# Side-chain changes in a minibinder against an MmcQ/YjbR family protein

The target is an MmcQ/YjbR family DNA-binding protein from Burkholderiales, or possibly one domain of it.

Target sequence: MNYAKLVAHCKTLPHVEWERKWSNTLAFMVSRKMFALFILDEKDKPTDLWCKVDDDVFLSYTGQPGIRPAPYLARAKWIAMAPQAMSDAMAREVLGRARDLIFSKLPKRTQRALLAQHA

Starting binder, 78 residues: QPPELSLREIYASWASYLRRKTGENFVVEDFAAGTSAGGPPNSEAFQADFFLAQVAAFSDEEDDEIREIKRQARLYQQ

Predicted structure:
């Protein structure tokens, strides 16, 4: 996985906002709820990727080389992915699903308001 | 207003809340900022801010108990 390209991809997802948080983290969110975190080194280079996954596939993911339960977020069914975890194409699909999962959990009124913005 | 609870006491309150709501055995260590690579910064204000993001990751609704837990964490950001 190329983290810099995946950061750029996350910026193209619908209704996404991003913000540098906690000094060393680039957070991607929908309506202020995070779905993906890129952990940054001292040179602001991404070195790890944490994201939400479906509850029922969490154990399947964490059983794969380069994928582990995300620190502090494992019980919320977040995974942490090292560079070798999967292809860029698969990671884009996983990140798109992470965004969709968080969007689907927003209040219905919020979902309708975002969709009305035609994004 | 100075903080009324330590961060670890706040994490314990949250773990207790989640145990009651889900039946799963949550513990303080599920939420305490650790020494993992790329983890949150050491300051209590940043730890509290990261904790507030964790609460949002676990719950879509806000009852009086969640509000109080968040209020306690926010005292570290003042």
């Amino acid at each position: 996985m190329n983290y810099a390209k995946l950061v750029a991809h996350c910026k193209t997802l619908p209704h996404v906002e991003w913000e540098r948080k906690w000094s060393n983290t680039l957070a991607f969110m929908v309506s202020r709820k995070m779905f993906a975190l890129f952990i940054l080194d001292e040179k602001d280079k991404p070195t790890d990727l944490w994201c939400k996954v479906d509850d029922d596939v969490f154990l399947s993911y964490t059983g794969q080389p380069g994928i582990r339960p995300a620190p502090y977020l494992a019980r919320a069914k977040w995974i942490a992915m090292a560079p070798q975890a999967m292809s860029d194409a698969m990671a884009r699909e996983v990140l798109g699903r992470a965004r969709d999962l968080i969007f689907s959990k927003l209040p219905k009124r919020t979902q309708r308001a975002l969709l009305a913005q035609h994004a | 207003q100075p903080p009324e609870l330590s961060l670890r006491e706040i994490y314990a309150s949250w773990a207790s809340y989640l145990r009651r709501k889900t039946g799963e055995n949550f513990v303080v260590e599920d939420f305490a900022a650790g020494t993992s690579a790329g983890g949150p910064p050491n300051s209590e204000a940043f730890q509290a801010d990261f904790f507030l993001a964790q609460v949002a990751a676990f719950s879509d609704e806000e009852d009086d108990e969640i509000r109080e837990i968040k209020r306690q964490a926010r005292l570290y950001q003042q």

The site on the target centres on two loops, one carrying Trp22, Ser23 and Asn24, the other Tyr72, Leu73, Arg75 and Ala76. Nearby strands add Lys21, Lys33 and Met34, so the surface mixes aromatic rings with positive charges. The binder meets it mainly with its second helix and the long loop leading into that helix.

All structures and binding effects here are model predictions, and experiments could show something different. Each variant is made from, and compared with, the working design, meaning the best design up to that point.

1. With N42L, the binder is predicted to bind much more weakly. Asn42 lies in the binder's long loop and has no steady contact with the target. The leucine variant cannot be placed on the target with confidence, so the contacts leave the loss unexplained. The starting sequence remains the working design.

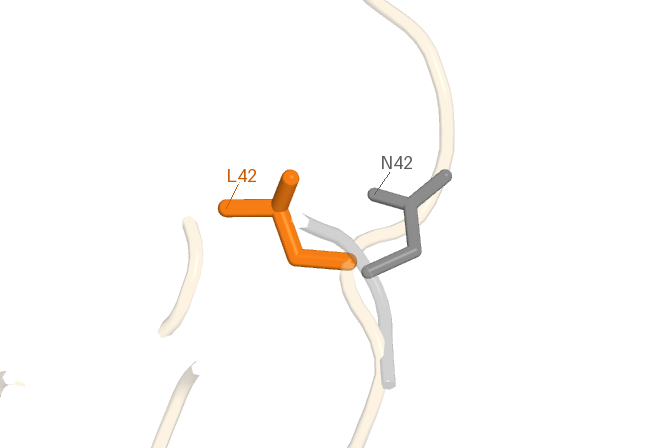
N42L laid onto the earlier pose, with the old side chain gray and the new one orange; target residues, blue in close-ups, are too distant to appear here. In every panel, a dashed line is a polar contact in that particular model; only those that persist from model to model count as bonds in the text.

2. F46E, in the binder's second helix, is predicted to make binding much tighter. Phe46 only grazes the target's Trp22 and Ser23, whereas glutamate rests against Trp22 and hydrogen-bonds to both the backbone and side chain of Ser23. An acidic group probably suits this polar edge of a positively charged site better than a phenyl ring does. Glu46 joins the working design.

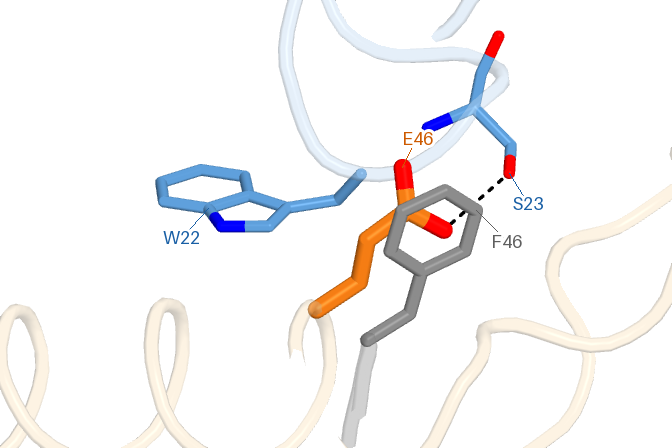
F46E with target Trp22 and Ser23.

3. Shortening that side chain with E46D is predicted to be tolerated, with binding about the same. Aspartate stays against target Trp22 but gives up the hydrogen bonds to Ser23, while the backbone of binder Ala56 gains one to target Lys33. This suggests that acidic character at position 46 may matter more than those particular bonds. The working design keeps glutamate.

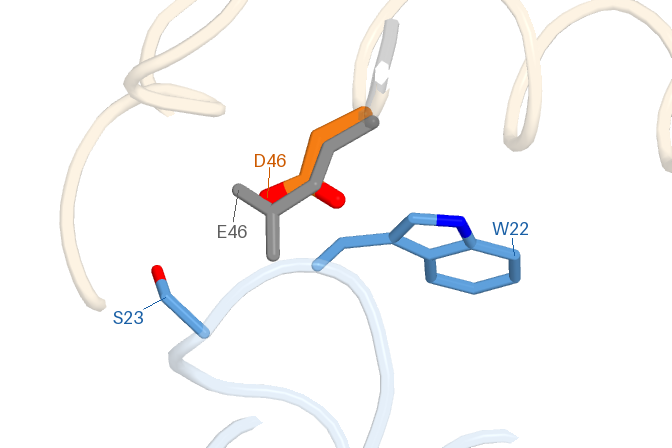
E46D beside target Trp22 and Ser23.

4. E24W is predicted to be severely damaging. Glu24, in the binder's long loop, forms a salt bridge with target Arg75, and with tryptophan there no reliable bound arrangement emerges. Losing the charge pair is a plausible cause, though the bulky indole ring may also be hard to accommodate. Glu24 stays.

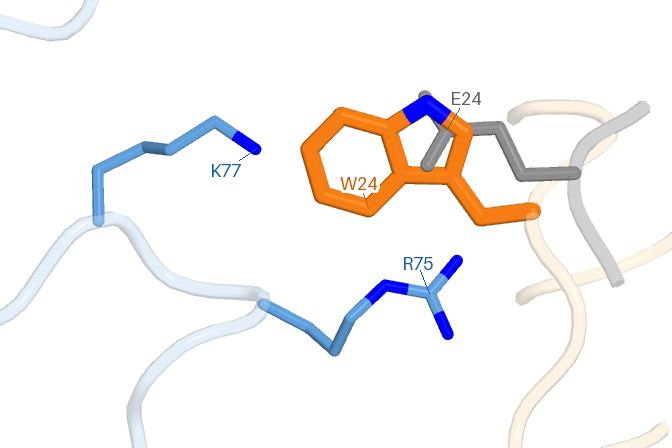
E24W laid onto the earlier pose, with target Arg75 and Lys77.

5. The Q54H variant is predicted to bind far more weakly. From the binder's second helix, Gln54 hydrogen-bonds to the backbone of target Tyr72, while histidine only brushes target Met34 and Leu73. The rigid ring probably cannot put a donor where the flexible amide does. Binder Glu46 also loses its bond to the target's Ser23 backbone, and binder Phe58 comes off target Arg75. New contacts from binder Asp49 to target Trp22 and from binder Ala56 to target Lys33 evidently do not compensate, and the change is dropped.

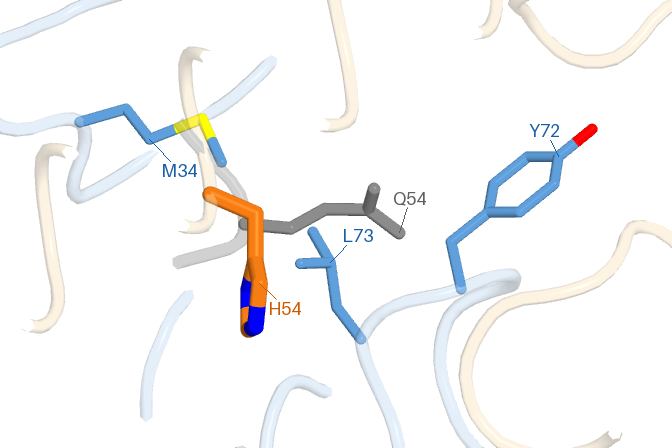
Q54H with target Met34, Tyr72 and Leu73.

6. Q54M, at the same position, is predicted to weaken binding. Methionine is flexible and close to glutamine in size, and it settles against target Tyr72 and Leu73 while binder Asp49 gains packing on target Trp22. Its side chain cannot donate the hydrogen bond to the Tyr72 backbone, however. Packing seems to repay only part of that loss, which would explain why methionine costs less than histidine. Gln54 is retained.

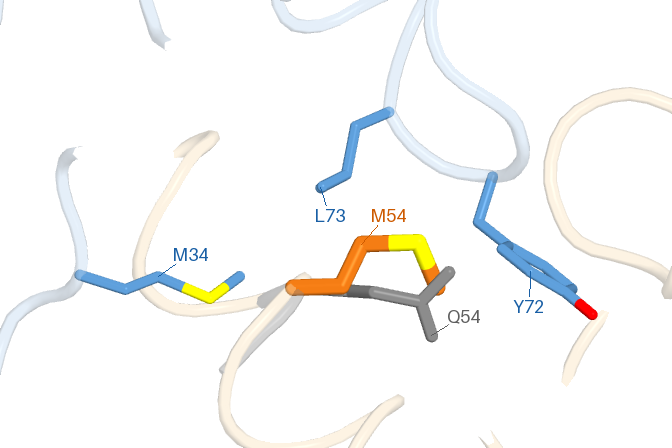
Q54M among target Met34, Tyr72 and Leu73.

7. Reversing a charge with D60K is predicted to be damaging. Asp60, in the loop after the binder's second helix, forms a salt bridge with target Lys33 and lies against target Lys105. The new lysine keeps only the Lys105 contact, the binder shifts on the target, and binder Ala33 leaves target Tyr72. A positive charge is probably unwelcome beside these lysines, and the working design keeps Asp60.

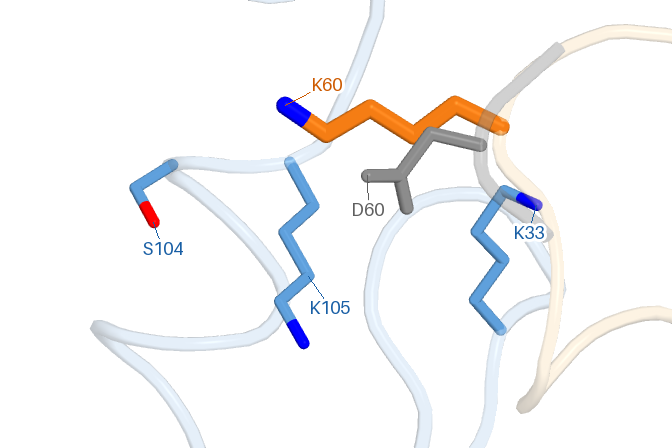
D60K with target Lys33, Ser104 and Lys105.

8. S36N leaves predicted binding essentially unchanged. Ser36, in the binder's long loop, touches target Asn24, and asparagine finds no lasting partner. The serine's contact therefore seems to be worth little. The change is not carried forward.

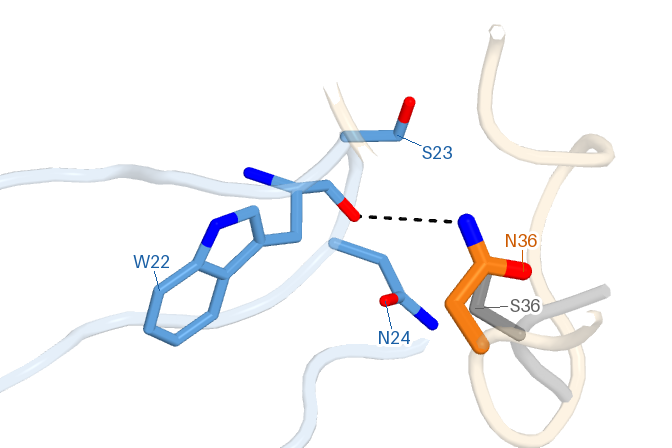
S36N near target Trp22, Ser23 and Asn24.

9. With S36I, the binder is predicted to bind more tightly. Where serine only touches target Asn24, isoleucine makes a backbone hydrogen bond to it and packs against target Thr25, Trp50 and Tyr72. The branched hydrocarbon probably covers an aromatic patch that neither serine nor asparagine can use. Nearby, binder Thr35 gains a backbone hydrogen bond to target Tyr72 and binder Pro40 meets target Ser23 and Asn24, although binder Phe50 loses contact with target Leu73. Ile36 enters the working design alongside Glu46.

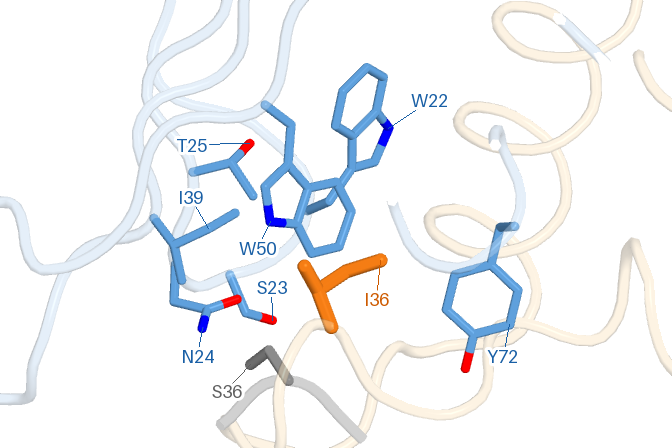
S36I with target residues including Asn24, Thr25, Trp50 and Tyr72.

10. F26Y is predicted to be tolerated, with no clear gain or loss. At this binder loop position, either ring lies against target Arg75, a common pairing between an aromatic side chain and arginine. The added hydroxyl makes no new contact with the target, which fits the unchanged result. The variant is not adopted.

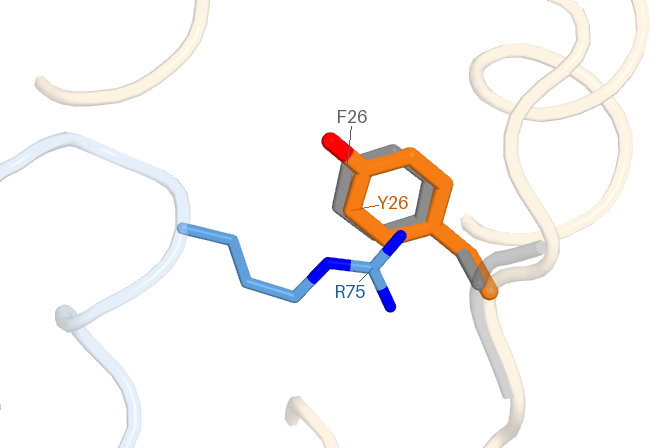
F26Y next to target Arg75.

11. Together, N42E, E46A and F50Y are predicted to weaken binding greatly. In the working design, binder Asn42 and Glu46 both touch target Trp22 and hydrogen-bond to target Ser23, while binder Phe50 sits against target Trp22 and Tyr72. The variant has no dependable bound structure. Alanine removes the acidic group at position 46, and tyrosine may push a hydroxyl into a snug aromatic contact, but the effects of the three changes cannot be separated. None is kept.

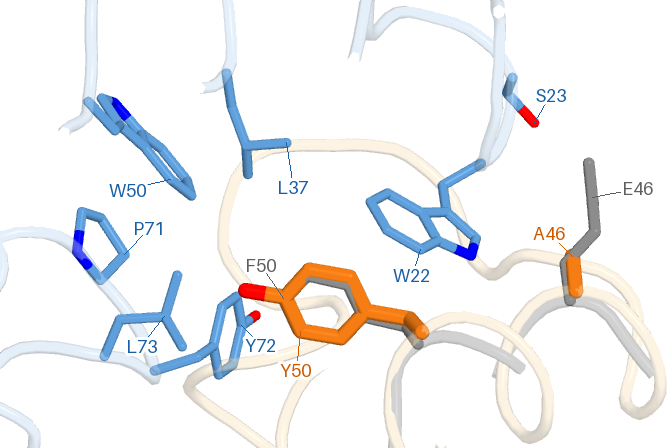
F50Y and E46A laid onto the earlier pose, with target residues including Trp22, Ser23, Tyr72 and Leu73.

12. A variant carrying N25Q, A32L and E46L is predicted to bind much more weakly. The binder's loop changes alter little locally: position 25 keeps its backbone hydrogen bond to target Arg75, and position 32 still hardly reaches target Tyr72. Leu46 loses the hydrogen bonds to target Ser23 and only skims Trp22. Binder Ile36 trades target Thr25 and Tyr72 for Trp22, among other rearrangements along the loop. Losing Glu46 probably contributes, but this variant alone cannot show how much. The working design is unchanged.

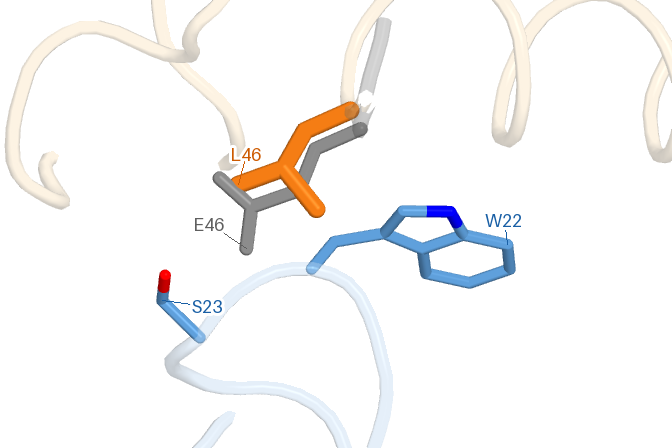
E46L with target Trp22 and Ser23.

13. K21Q, F26W and A56D in combination are predicted to be neutral. Position 21, in the binder's first helix, has no steady target contact either way, and binder Trp26 lies against target Arg75 as phenylalanine does. In the second helix, Asp56 turns alanine's simple contact with target Lys33 into a salt bridge. An exposed charge pair may gain little over contact with water, or the other changes may offset it. The set is not carried forward.

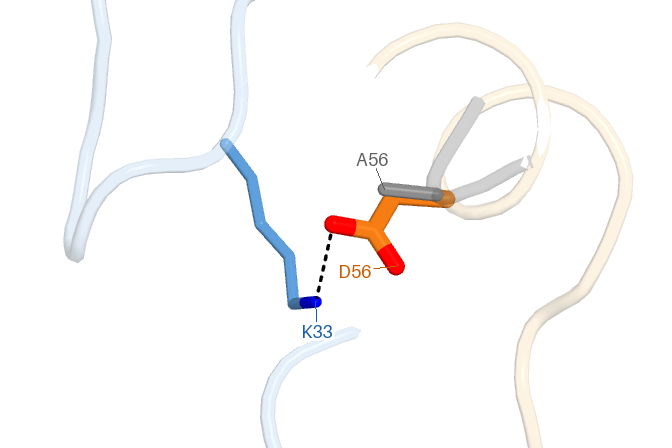
A56D beside target Lys33.

14. D49K is predicted to be highly damaging. Asp49, in the binder's second helix, forms a salt bridge with target Lys21 and both hydrogen-bonds to and packs against target Trp22. Lysine retains only a glancing contact with Trp22, and binder Glu46 loses its bond to the target's Ser23 backbone. The reversal probably replaces attraction to Lys21 with repulsion and loosens the hold on the adjoining target loop. Asp49 stays.

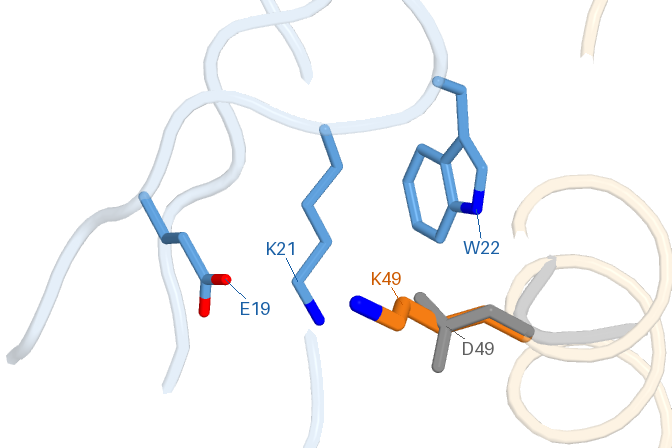
D49K with target Glu19, Lys21 and Trp22.

15. E46L on its own is predicted to make the binder bind more weakly. Leucine still rests on target Trp22 but has no side-chain group to hydrogen-bond with Ser23. Binder Asn42 also loses its bond to Ser23 and binder Ile36 leaves target Tyr72, while binder Ala37 gains contact with target Ile39. Both leucine and phenylalanine fare worse than glutamate while aspartate matches it, so the position appears to prefer an acid. The loss is smaller than in variant 12, suggesting that N25Q, A32L or both add harm there. Glu46 remains.

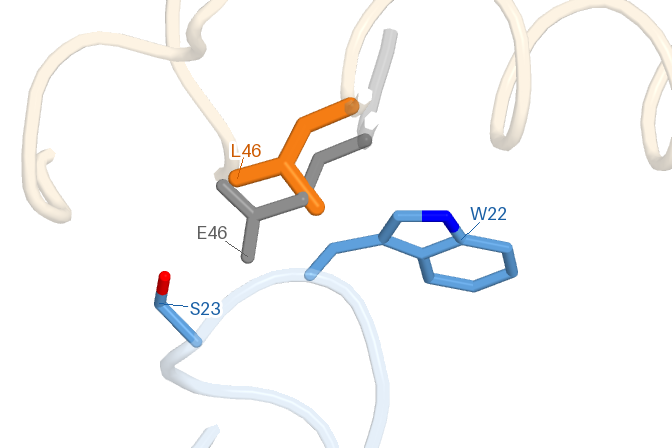
E46L as a single change, with target Trp22 and Ser23.

16. Combining N25D, A33Y and G39Y, all in the binder's long loop, is predicted to be damaging. Asp25 loses the backbone hydrogen bond to target Arg75 and scarcely meets it, despite the complementary charge. Binder Tyr33 contacts target Tyr72 as alanine does, and position 39 moves from grazing target Asn24 to grazing Ser23. Binder Thr35, Ile36 and Pro40 lose contacts with target Tyr72, Thr25 and Asn24 respectively, though Pro40 and Phe50 gain others. Large rings in place of small residues may reshape the loop, but no single change can be blamed. All three are dropped.

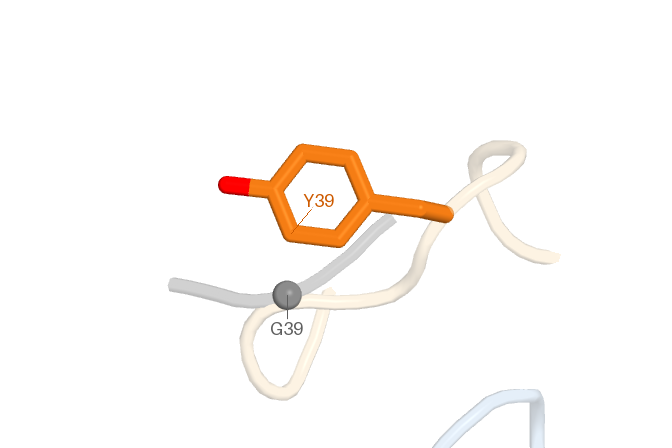
G39Y, with the old binder laid onto the new pose and no target residue near enough to draw.

17. With F26Y, N42L and A56D, the binder is predicted to bind more tightly. Tyr26 stays against target Arg75, Leu42 keeps the contact with target Trp22 but loses the hydrogen bond to Ser23, and Asp56 adds a salt bridge to target Lys33. Binder Ala37 gains contact with target Ile39. Against this, binder Thr35 and Ile36 lose contacts with target Tyr72, and binder Lys70 comes near the like-charged target Lys33. No one change can take the credit: F26Y is neutral alone, A56D appears in a neutral set, and N42L is very damaging in the starting design. Leucine's effect presumably depends on its surroundings, which now include Ile36 and Glu46. All three changes are kept.

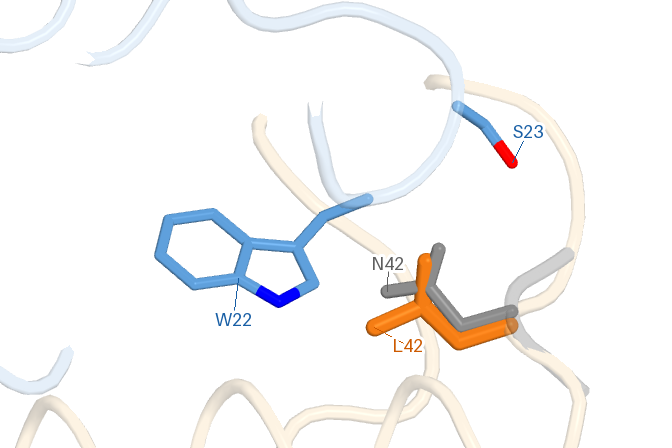
N42L with target Trp22 and Ser23.

Variant 17 is the best design overall. It differs from the start by F26Y, S36I, N42L, F46E and A56D, and is predicted to bind much more tightly, with a confidently modelled interface.

Final binder: QPPELSLREIYASWASYLRRKTGENYVVEDFAAGTIAGGPPLSEAEQADFFLAQVDAFSDEEDDEIREIKRQARLYQQ

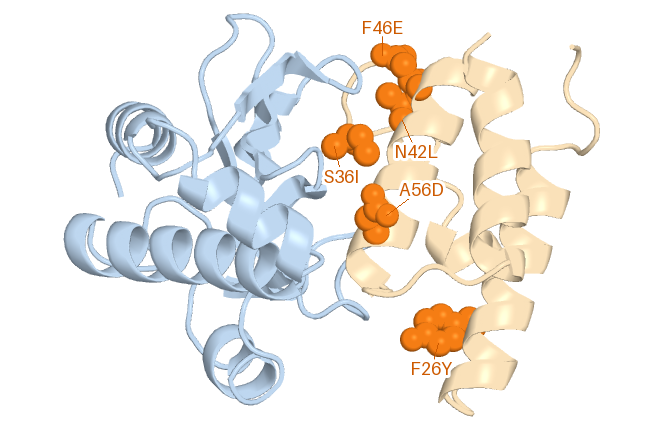
The final complex, with the target pale blue, the binder pale orange and side chains that differ from the start as orange spheres.

Against this target, the predictions favor acidic side chains facing the basic residues and nonpolar ones covering the aromatic rings. Binder Glu24 and Asp30 pair with target Arg75, binder Asp49 with target Lys21, and an aspartate at binder position 56 or 60 with target Lys33. Binder position 46, beside target Trp22 and Ser23, does best with glutamate or aspartate. At binder position 54, glutamine is preferred, probably for its hydrogen bond to the target's Tyr72 backbone.

For packing, the predictions favor isoleucine at binder position 36, against target Thr25 and Trp50. Binder Phe50 covers target Trp22 and Tyr72, and binder Phe58 and an aromatic residue at position 26 lie against target Arg75, with some freedom in the choice of ring at 26. The predictions argue against lysine at binder positions 49 or 60, tryptophan at 24, a hydrophobic residue at 46, and histidine or methionine at 54. Leucine at 42 fares well only in combination, so it should be judged in the design that will carry it.